A nanobody against a Tylenchina protein kinase

The surface covered by the binder was mainly a stretch of strands and loops, with hydrophobic side chains set among charged ones and a helix nearby. It belonged to a non-specific serine/threonine protein kinase from Tylenchina, of which the sequence shown may be a single domain. The binder was a nanobody of 124 residues.

Target sequence: MSTGVVNPTTKEFICGVKYRLIRKIGSGSFGDIYLGINITNGEEVAVKIESSKARHPQLLYESKVYKILQGGVGIPHIRWYGVERDFNILVMDLLGPSLEDLFICSRRFTMKTVLMLADQMIGRIEYVHVKNFIHRDIKPDNFLMGIGRHCNKLFLIDFGLAKKFRDSRTRAHIAYARTRT

Starting nanobody: QVQLQESGGGLVQAGGSLRLSCAASGRTDSIDAMGWFRQAPGKEREFVATVYFEDDSKVYADFVKGRFTLSRDNAKNMVYLQMNSLKPEDTAVYYCGARTGAGTAVLGIGDAYWGQGTQVTVSS

Co-folded model of the target and the binder:
């Protein structure tokens, strides 16, 4: 039986009933990212945590954007969102290194790999635009490789700054772009 | 490149104990997590316990409820699962798993290494 709720910087933090935080694996401008594990089935997850008292809280909005985008290729699955104690918490698919991480590690890409990644990046951005959103923070840090059987699949993350299109001209533009491809 | 060998399985009466062992060999320096999963006939593979090598933190499945204890011997690349108060429901093939390299494999999903399994049978 768990010993209760503690802050996310301790080893005993469990959120969403079943997701125990293990250790911090990254930081973003809007909060920390932890490795978590589902204690019922052993599945590892990513847990994004933001103080509910943050100057510009974005995690709830980001979770709503993810829900709208669900089902798209290269869009991580959201597993749970909630507020526990003083934290906004988003549980999602665990992903691999970002393109930025891979460049820092001096990994060499073949031309075939470069073209494959570029094609996937364009596809991810196009999907978001078809859903009437502009990501507004496109950079290598926000494209992550998948893990395991998805290790060749590129995922787009960090929708906290995404902005929705509103008018019929935007929809006409989107329709025109689809007929061109 | 990593090879895993389980041992210690067998037949035991309900309430009894068994100690499973998993030996890792090959390129073991890159292992950053090891753990145990189990699979009963006709059921999906089920998480039991994991230890993360960076900080020696251990995570147990909810059904364990303090009955199982995971430990490791760093010098020998060995992981042990002490199973006490065994129930017939614990009957399964127990698999040792290992993950190597940061961000390249997820224990239970992806590019983890697995042993062949060891049978545990708990009679009532």
């Amino acid at each position: 039986m768990s010993t209760g709720v503690v802050n996310p910087t301790t080893k005993e933090f469990i959120c969403g009933v079943k997701y125990r935080l293990i250790r911090k694996i990254g930081s973003g401008s809007f909060g920390d990212i932890y490795l978590g594990i589902n204690i019922t089935n052993g599945e590892e997850v990513a847990v994004k945590i933001e103080s509910s008292k943050a100057r510009h809280p974005q995690l709830l909005y980001e979770s709503k954007v993810y829900k709208i985008l669900q089902g798209g290729v290269g869009i991580p699955h959201i597993r749970w969102y909630g507020v526990e104690r003083d934290f906004n918490i988003l549980v999602m698919d665990l992903l691999g290194p970002s393109l930025e991480d891979l460049f820092i590690c001096s990994r060499r890409f073949t031309m075939k790999t470069v073209l494959m990644l570029a094609d996937q990046m364009i596809g991810r951005i196009e999907y978001v635009h078809v859903k009437n959103f502009i990501h507004r923070d496109i950079k290598p840090d926000n494209f992550l490789m998948g893990i395991g059987r998805h290790c060749n699949k590129l995922f787009l993350i960090d929708f906290g700054l995404a902005k929705k299109f509103r008018d019929s001209r935007t929809r006409a533009h989107i329709a025109y772009a689809r007929t061109r491809t | 490149q990593v090879q895993l060998q389980e041992s210690g399985g067998g037949l035991v009466q309900a309430g009894g104990s068994l100690r499973l062992s998993c030996a890792a060999s090959g390129r073991t320096d890159s292992i950053d997590a090891m753990g145990w999963f189990r699979q009963a006939p006709g059921k999906e593979r089920e998480f039991v316990a994991t230890v993360y090598f960076e900080d020696d933190s251990k995570v147990y499945a909810d059904f364990v409820k303090g009955r199982f204890t995971l430990s490791r011997d760093n010098a020998k690349n060995m992981v042990y699962l002490q199973m006490n108060s065994l129930k017939p429901e614990d009957t399964a093939v127990y698999y040792c798993g290992a993950r190597t390299g940061a961000g390249t494999a997820v224990l239970g999903i992806g590019d983890a290494y697995w042993g062949q399994g060891t049978q545990v049978t708990v009679s009532s």

All structures were computed, and the effect of each change was inferred from the predicted interface, not measured. Residues are numbered sequentially along each chain, without an antibody numbering scheme. Each step was made on, and compared with, the best design so far, called the parent.

Step 1. The first variant had methionine in place of the binder's Arg99, a CDR3 residue that formed a salt bridge with target Glu44 but also lay near the like charge of target Arg23. Predicted affinity decreased, and the starting design remained the parent. The variant could not be placed reliably on the target. Losing a polar partner for Glu44 probably cost more than was gained by relieving the repulsion.

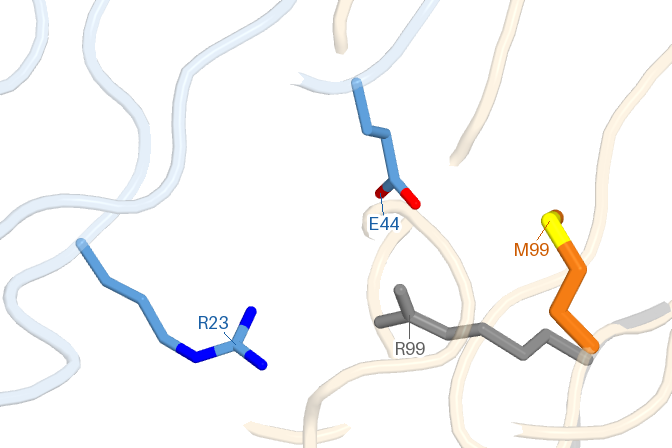
Methionine in place of Arg99, laid onto the parent's pose near target Arg23 and Glu44, with the old side chain gray, the new one orange and target residues blue. Each close-up shows one of several predicted models, with close polar atoms joined by dashes; only those that persist from model to model count as bonds in the text.

Step 2. Arginine was put in place of Tyr52 in CDR2. The tyrosine lay against target Ile22, Leu35 and Glu44, and hydrogen-bonded to the glutamate. This variant was predicted to bind worse and was dropped. Its position on the target was uncertain. Although arginine can pair with glutamate, a flexible, charged chain was probably a poor substitute for a ring on the hydrophobic residues.

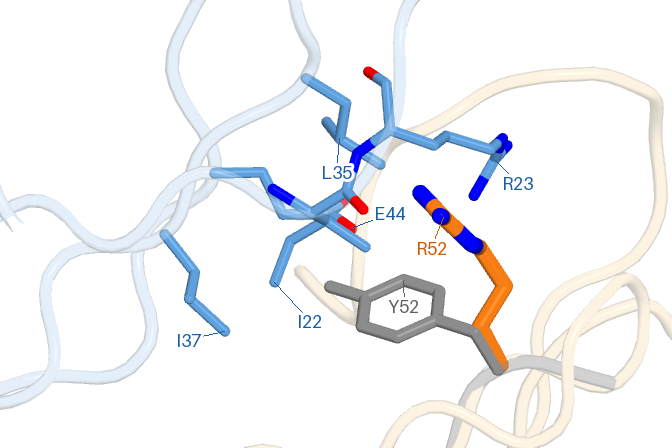
Arginine in place of Tyr52, laid onto the parent's pose near target Ile22, Leu35 and Glu44.

Step 3. Two changes came together: phenylalanine in place of Tyr52, with its ring contacts and hydrogen bond, and isoleucine in place of CDR3 Val106, which had no consistent contact with the target. The predicted effect was negative, so neither was kept. No dependable binding arrangement emerged. Phenylalanine lacks the hydroxyl that could bond to target Glu44, a plausible cause, although the changes were not tested separately.

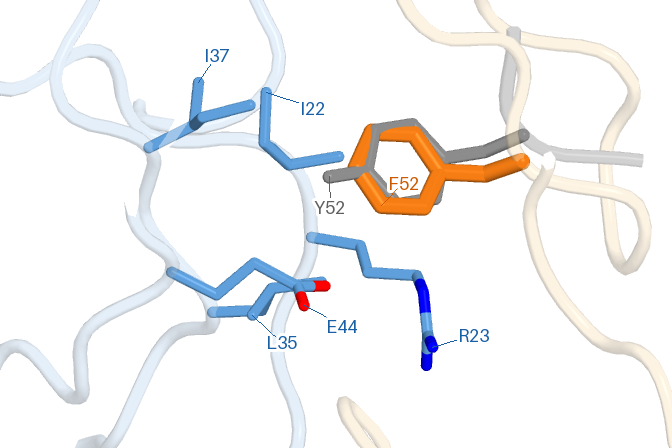
Phenylalanine in place of Tyr52, with target Ile22, Leu35, Ile37 and Glu44.

Step 4. Tyrosine was tried in place of Asp32, a CDR1 residue with no regular partner on the target. The modelled interface improved, and the variant became the parent. Tyr32 lightly brushed target Leu35 and Glu44. Such faint contact suggested that part of the benefit came from removing a negative charge near the glutamate.

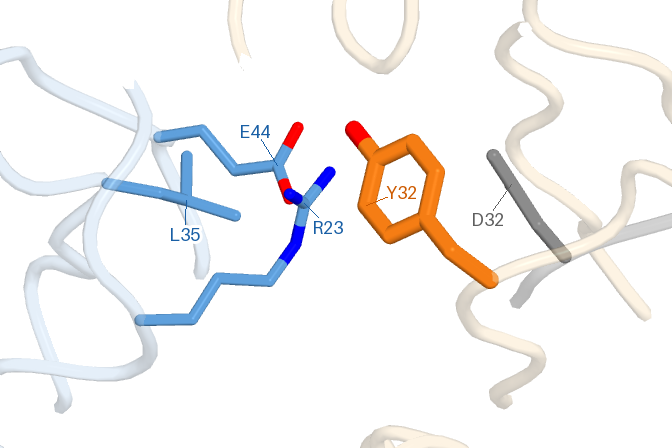
Tyrosine in place of Asp32, with target Arg23, Leu35 and Glu44.

Step 5. Next came arginine in place of the neighbouring Ala33, which also lacked a consistent contact. Predicted affinity increased, and this change was carried forward alongside Tyr32. Arg33 lay against target Glu44, formed a salt bridge with it and hydrogen-bonded to the backbone of target Gly42. The binder's Arg99 lost its close packing with Glu44, but the reach and charge of the new side chain apparently more than compensated.

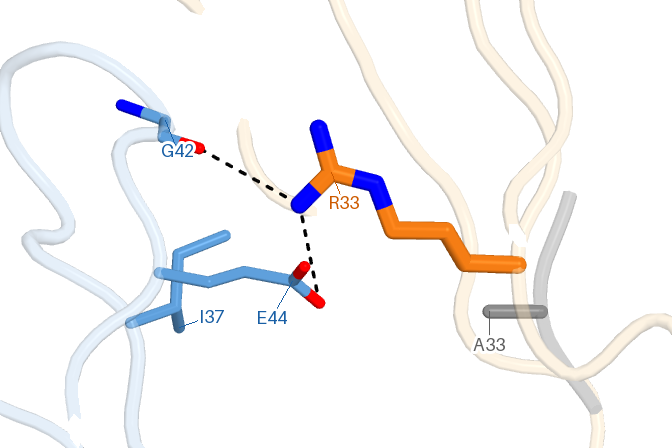
Arginine in place of Ala33, with target Ile37, Gly42 and Glu44.

Step 6. Threonine was put in place of Gly103 in CDR3, which grazed target Ile25. Predicted affinity was essentially unchanged, and the parent was retained. The binder settled in a different position, where Thr103 found no lasting partner, so the added side chain seemed to contribute little.

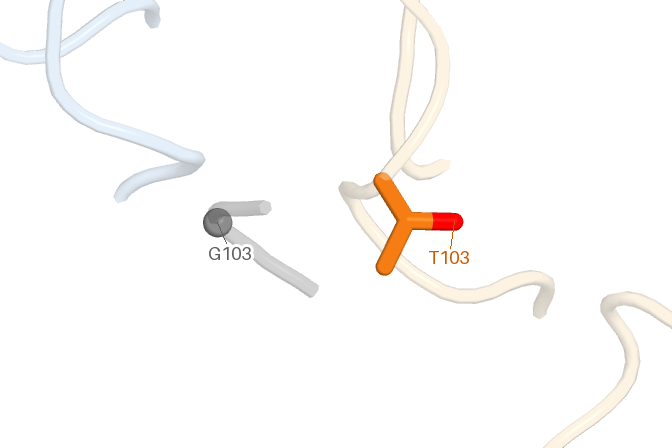
Threonine in place of Gly103, with the old binder laid onto the new pose and no target residue close enough to draw.

Step 7. This step combined glycine in place of Tyr32 with tryptophan in place of Tyr52. In the parent, both tyrosines hydrogen-bonded to target Glu44; Tyr32 also rested against it, while Tyr52 covered target Ile22 and Leu35. The modelled interface deteriorated sharply, and the pair was discarded. The variant had no reliable placement. Lost hydrogen bonds and the bulkier ring could each have contributed, but their shares were unknown.

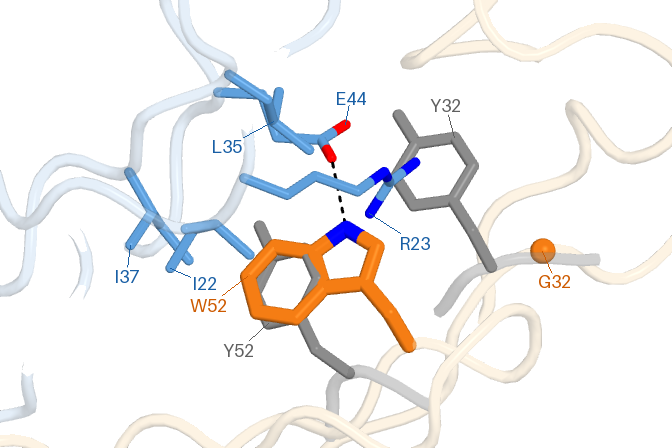
Tryptophan in place of Tyr52 and glycine in place of Tyr32, with target Ile22, Leu35 and Glu44.

Step 8. Serine was tested in place of Arg33, which engaged target Glu44 and the Gly42 backbone. The variant was predicted to bind worse, so arginine stayed. Ser33 only just reached Glu44. The binder moved, its Arg99 taking over the bond to Gly42 and its Ile109 meeting target Leu94. These gains evidently fell short of replacing a long, positive side chain at position 33.

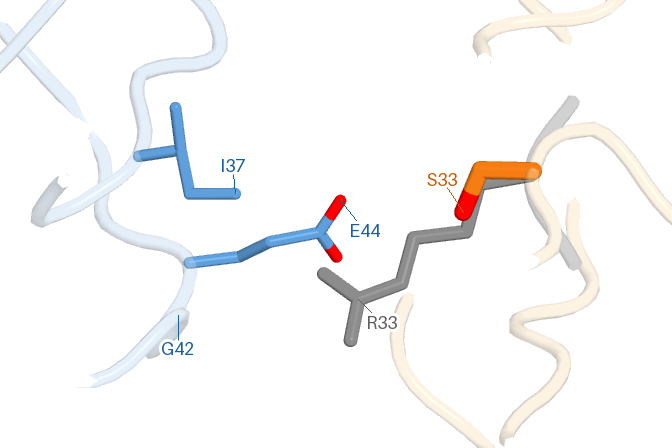
Serine in place of Arg33, with target Ile37, Gly42 and Glu44.

Step 9. Glycine was introduced in place of Val106, which still had no regular contact. The predicted effect was neutral, and the change was not kept. With the binder repositioned, Gly106 grazed target Pro97. The valine side chain appeared to be dispensable.

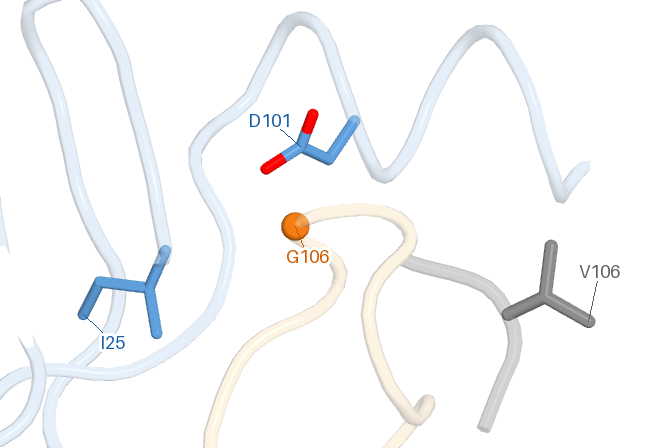
Glycine in place of Val106, with the old binder laid onto the new pose near target Ile25 and Asp101.

Step 10. Aspartate was put in place of Val59, a CDR2 residue nestled against target Ile37 and Ile39. Predicted affinity decreased steeply, and valine was retained. No trustworthy arrangement of the complex was found. A carboxylate pressed against isoleucines would give up water without gaining a polar partner, which probably explained the loss.

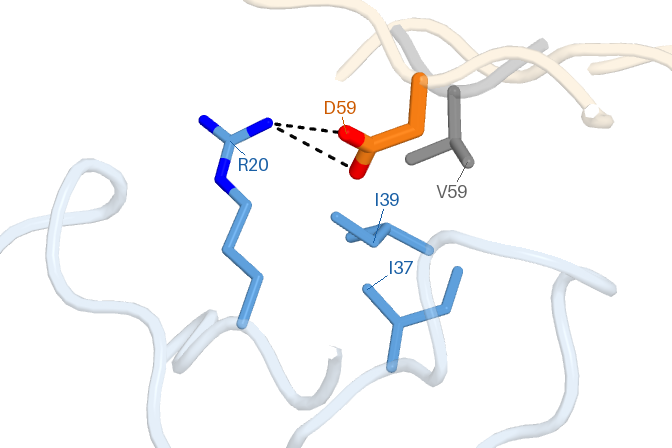
Aspartate in place of Val59, with target Arg20, Ile37 and Ile39.

Step 11. Leucine was tried in place of Val106, a residue without a firm partner on the target. The modelled interface was about as good as before, and the parent stood. Leu106 made only glancing contact with target Pro97 and Asp101. Since glycine had also made little difference, this position probably lay at the margin of the interface.

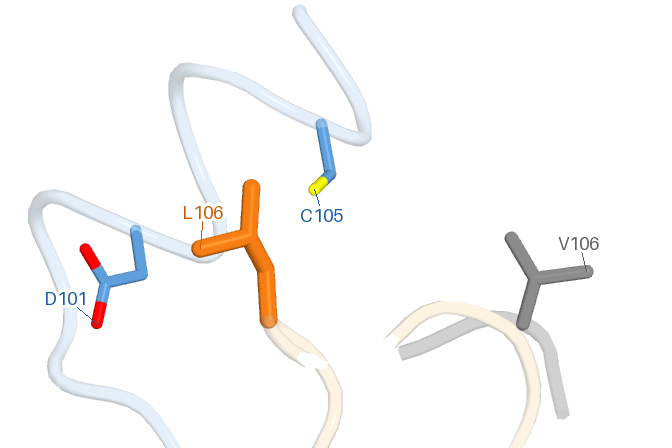
Leucine in place of Val106, with the old binder laid onto the new pose near target Asp101 and Cys105.

Step 12. Glutamine was put in place of Arg99, which retained its salt bridge with target Glu44. Predicted affinity held roughly level, and the change was not adopted. Gln99 touched Glu44 only lightly. The contrast with methionine in step 1 might have reflected glutamine's polarity, or the fact that Tyr32 and Arg33 now engaged the glutamate and made Arg99 less necessary.

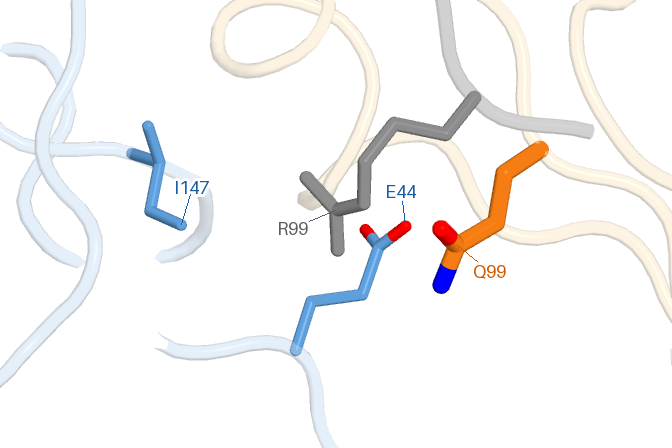
Glutamine in place of Arg99, with target Glu44 and Ile147.

Step 13. The next variant carried tryptophan in place of Asp111, a CDR3 residue with no consistent target contact. It was predicted to bind much worse and was set aside. Its placement was uncertain, and the contacts did not explain the loss. The large ring may have crowded its surroundings or altered the shape of the loop.

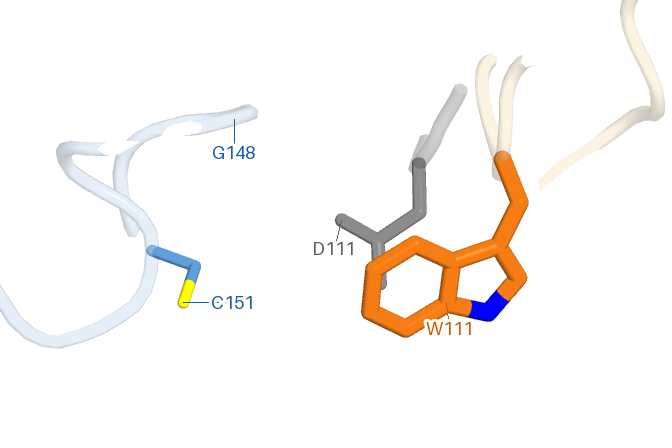
Tryptophan in place of Asp111, with target Gly148 and Cys151.

Step 14. Lysine in place of Tyr52 was paired with leucine in place of CDR3 Gly108. The tyrosine spanned target Ile22, Leu35 and Glu44, while the glycine skimmed target Pro97. The predicted effect was strongly negative, and both changes were dropped. The complex could not be modelled with confidence. The result fitted a preference for tyrosine at 52, although leucine could also have strained a loop that needed glycine's flexibility.

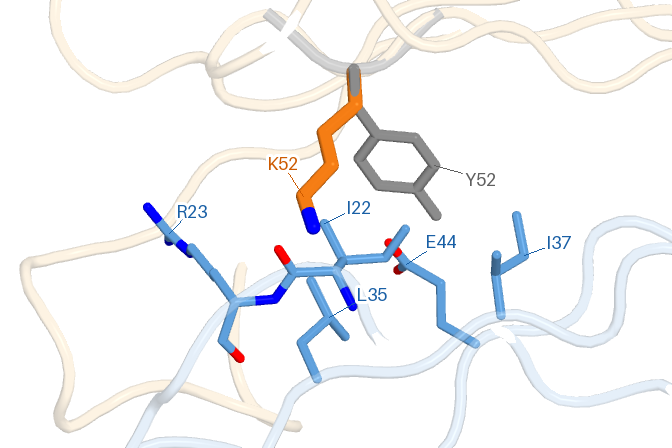
Lysine in place of Tyr52, laid onto the parent's pose near target Ile22, Leu35 and Glu44.

Step 15. Arginine was put in place of Ala105 in CDR3, which lightly touched target Asp101. The variant was predicted to bind about as well as the parent, which was kept. Arg105 brushed target Ile25, Asp101 and Cys105, and a shift of the binder brought its Ile109 against target Leu94 and Ile147. No salt bridge with Asp101 appeared, perhaps explaining why the added charge brought no benefit.

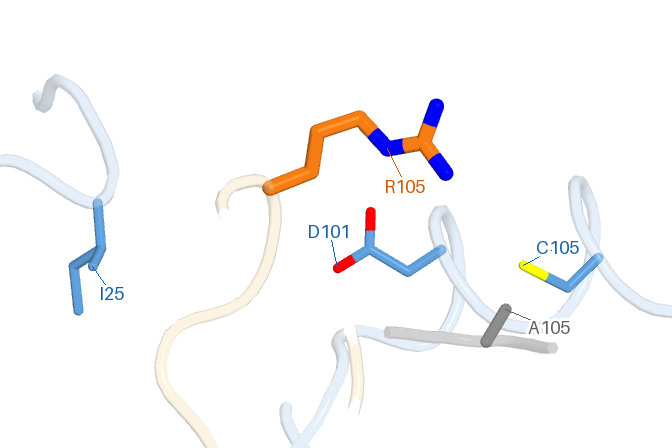
Arginine in place of Ala105, with the old binder laid onto the new pose near target Ile25, Asp101 and Cys105.

Step 16. Isoleucine in place of CDR2 Ser57 was combined with threonine in place of CDR3 Gly110. The serine had no regular contact, and the glycine grazed target Ile147. Predicted affinity increased greatly, and this variant became the parent. Ile57 lay against target Ile22, whereas Thr110 still only skimmed Ile147. Elsewhere, the binder's Asp55 came to rest against target Arg23, and its Ala102 made a backbone hydrogen bond to the same residue. Added hydrophobic cover for Ile22 was a plausible reason, but neither change was tested alone, so the credit belonged to the pair.

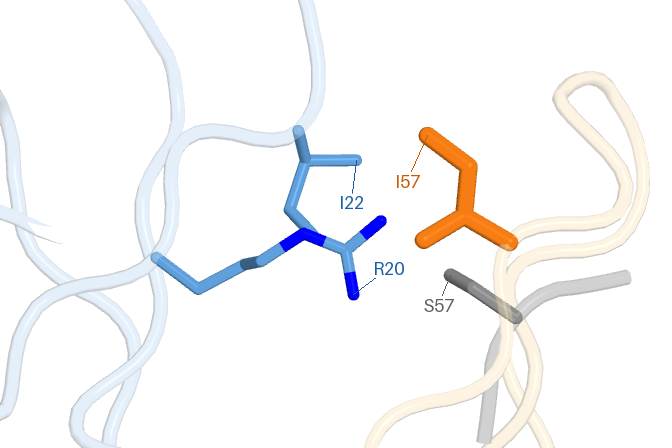
Isoleucine in place of Ser57, with target Arg20 and Ile22.

Step 17. Lysine was tried in place of Thr104, a CDR3 residue resting against target Ile25. The modelled interface was little changed in quality, and threonine was retained. Lys104 had no lasting contact, which suggested that the contact with Ile25 had contributed little.

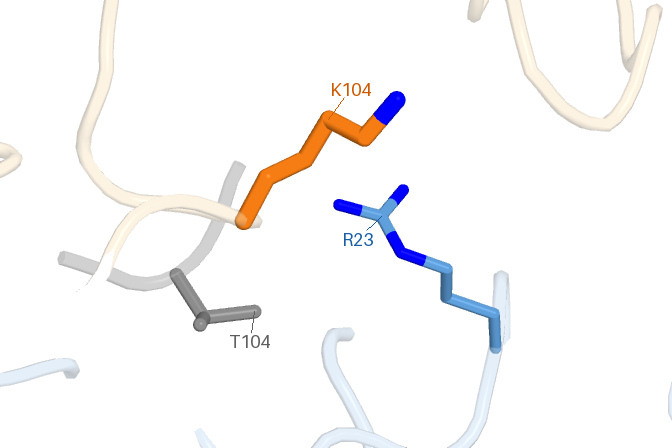
Lysine in place of Thr104, with the old binder laid onto the new pose near target Arg23.

The best design overall came from step 16 and differed from the start at Tyr32, Arg33, Ile57 and Thr110. It was predicted to bind far better than the starting nanobody, although its modelled interface was only moderately confident.

Final nanobody: QVQLQESGGGLVQAGGSLRLSCAASGRTDSIYRMGWFRQAPGKEREFVATVYFEDDIKVYADFVKGRFTLSRDNAKNMVYLQMNSLKPEDTAVYYCGARTGAGTAVLGITDAYWGQGTQVTVSS

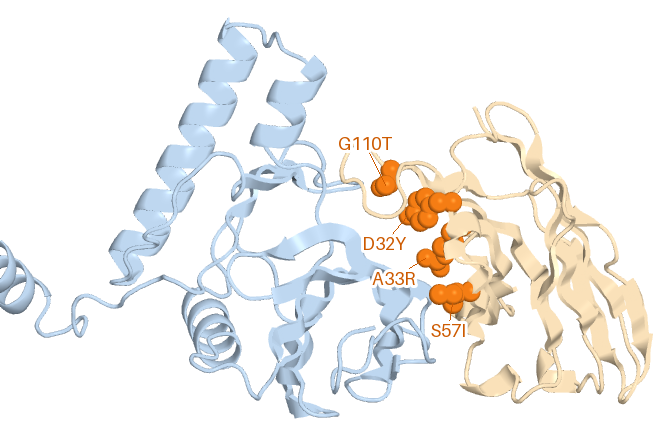
The final complex, with the target pale blue, the binder pale orange and side chains that differ from the start as orange spheres.

The predictions favored a binder that surrounded target Glu44 with complementary groups: tyrosines at 32 and 52 to hydrogen-bond to it, and arginine at 33 to pair with its charge and reach the Gly42 backbone. They also favored hydrophobic cover for target Ile22, Leu35, Ile37 and Ile39, supplied by Tyr52, Ile57 and Val59, with Ile57 supported only in company with Thr110. Framework Phe47 covered the target loop from Ile39 to Gly42, Glu54 formed a salt bridge with target Arg23, and Lys58 made a backbone hydrogen bond to target Arg20, although these binder positions were never varied.

The changes made at binder positions 103 to 106 on their own had little predicted effect, and position 99 accepted glutamine once Tyr32 and Arg33 were present. The predictions argued against a negative charge at 59, a short side chain at 33 and tryptophan at 111. They also favored keeping Tyr52, since every variant that replaced it, alone or with another change, was predicted to bind worse.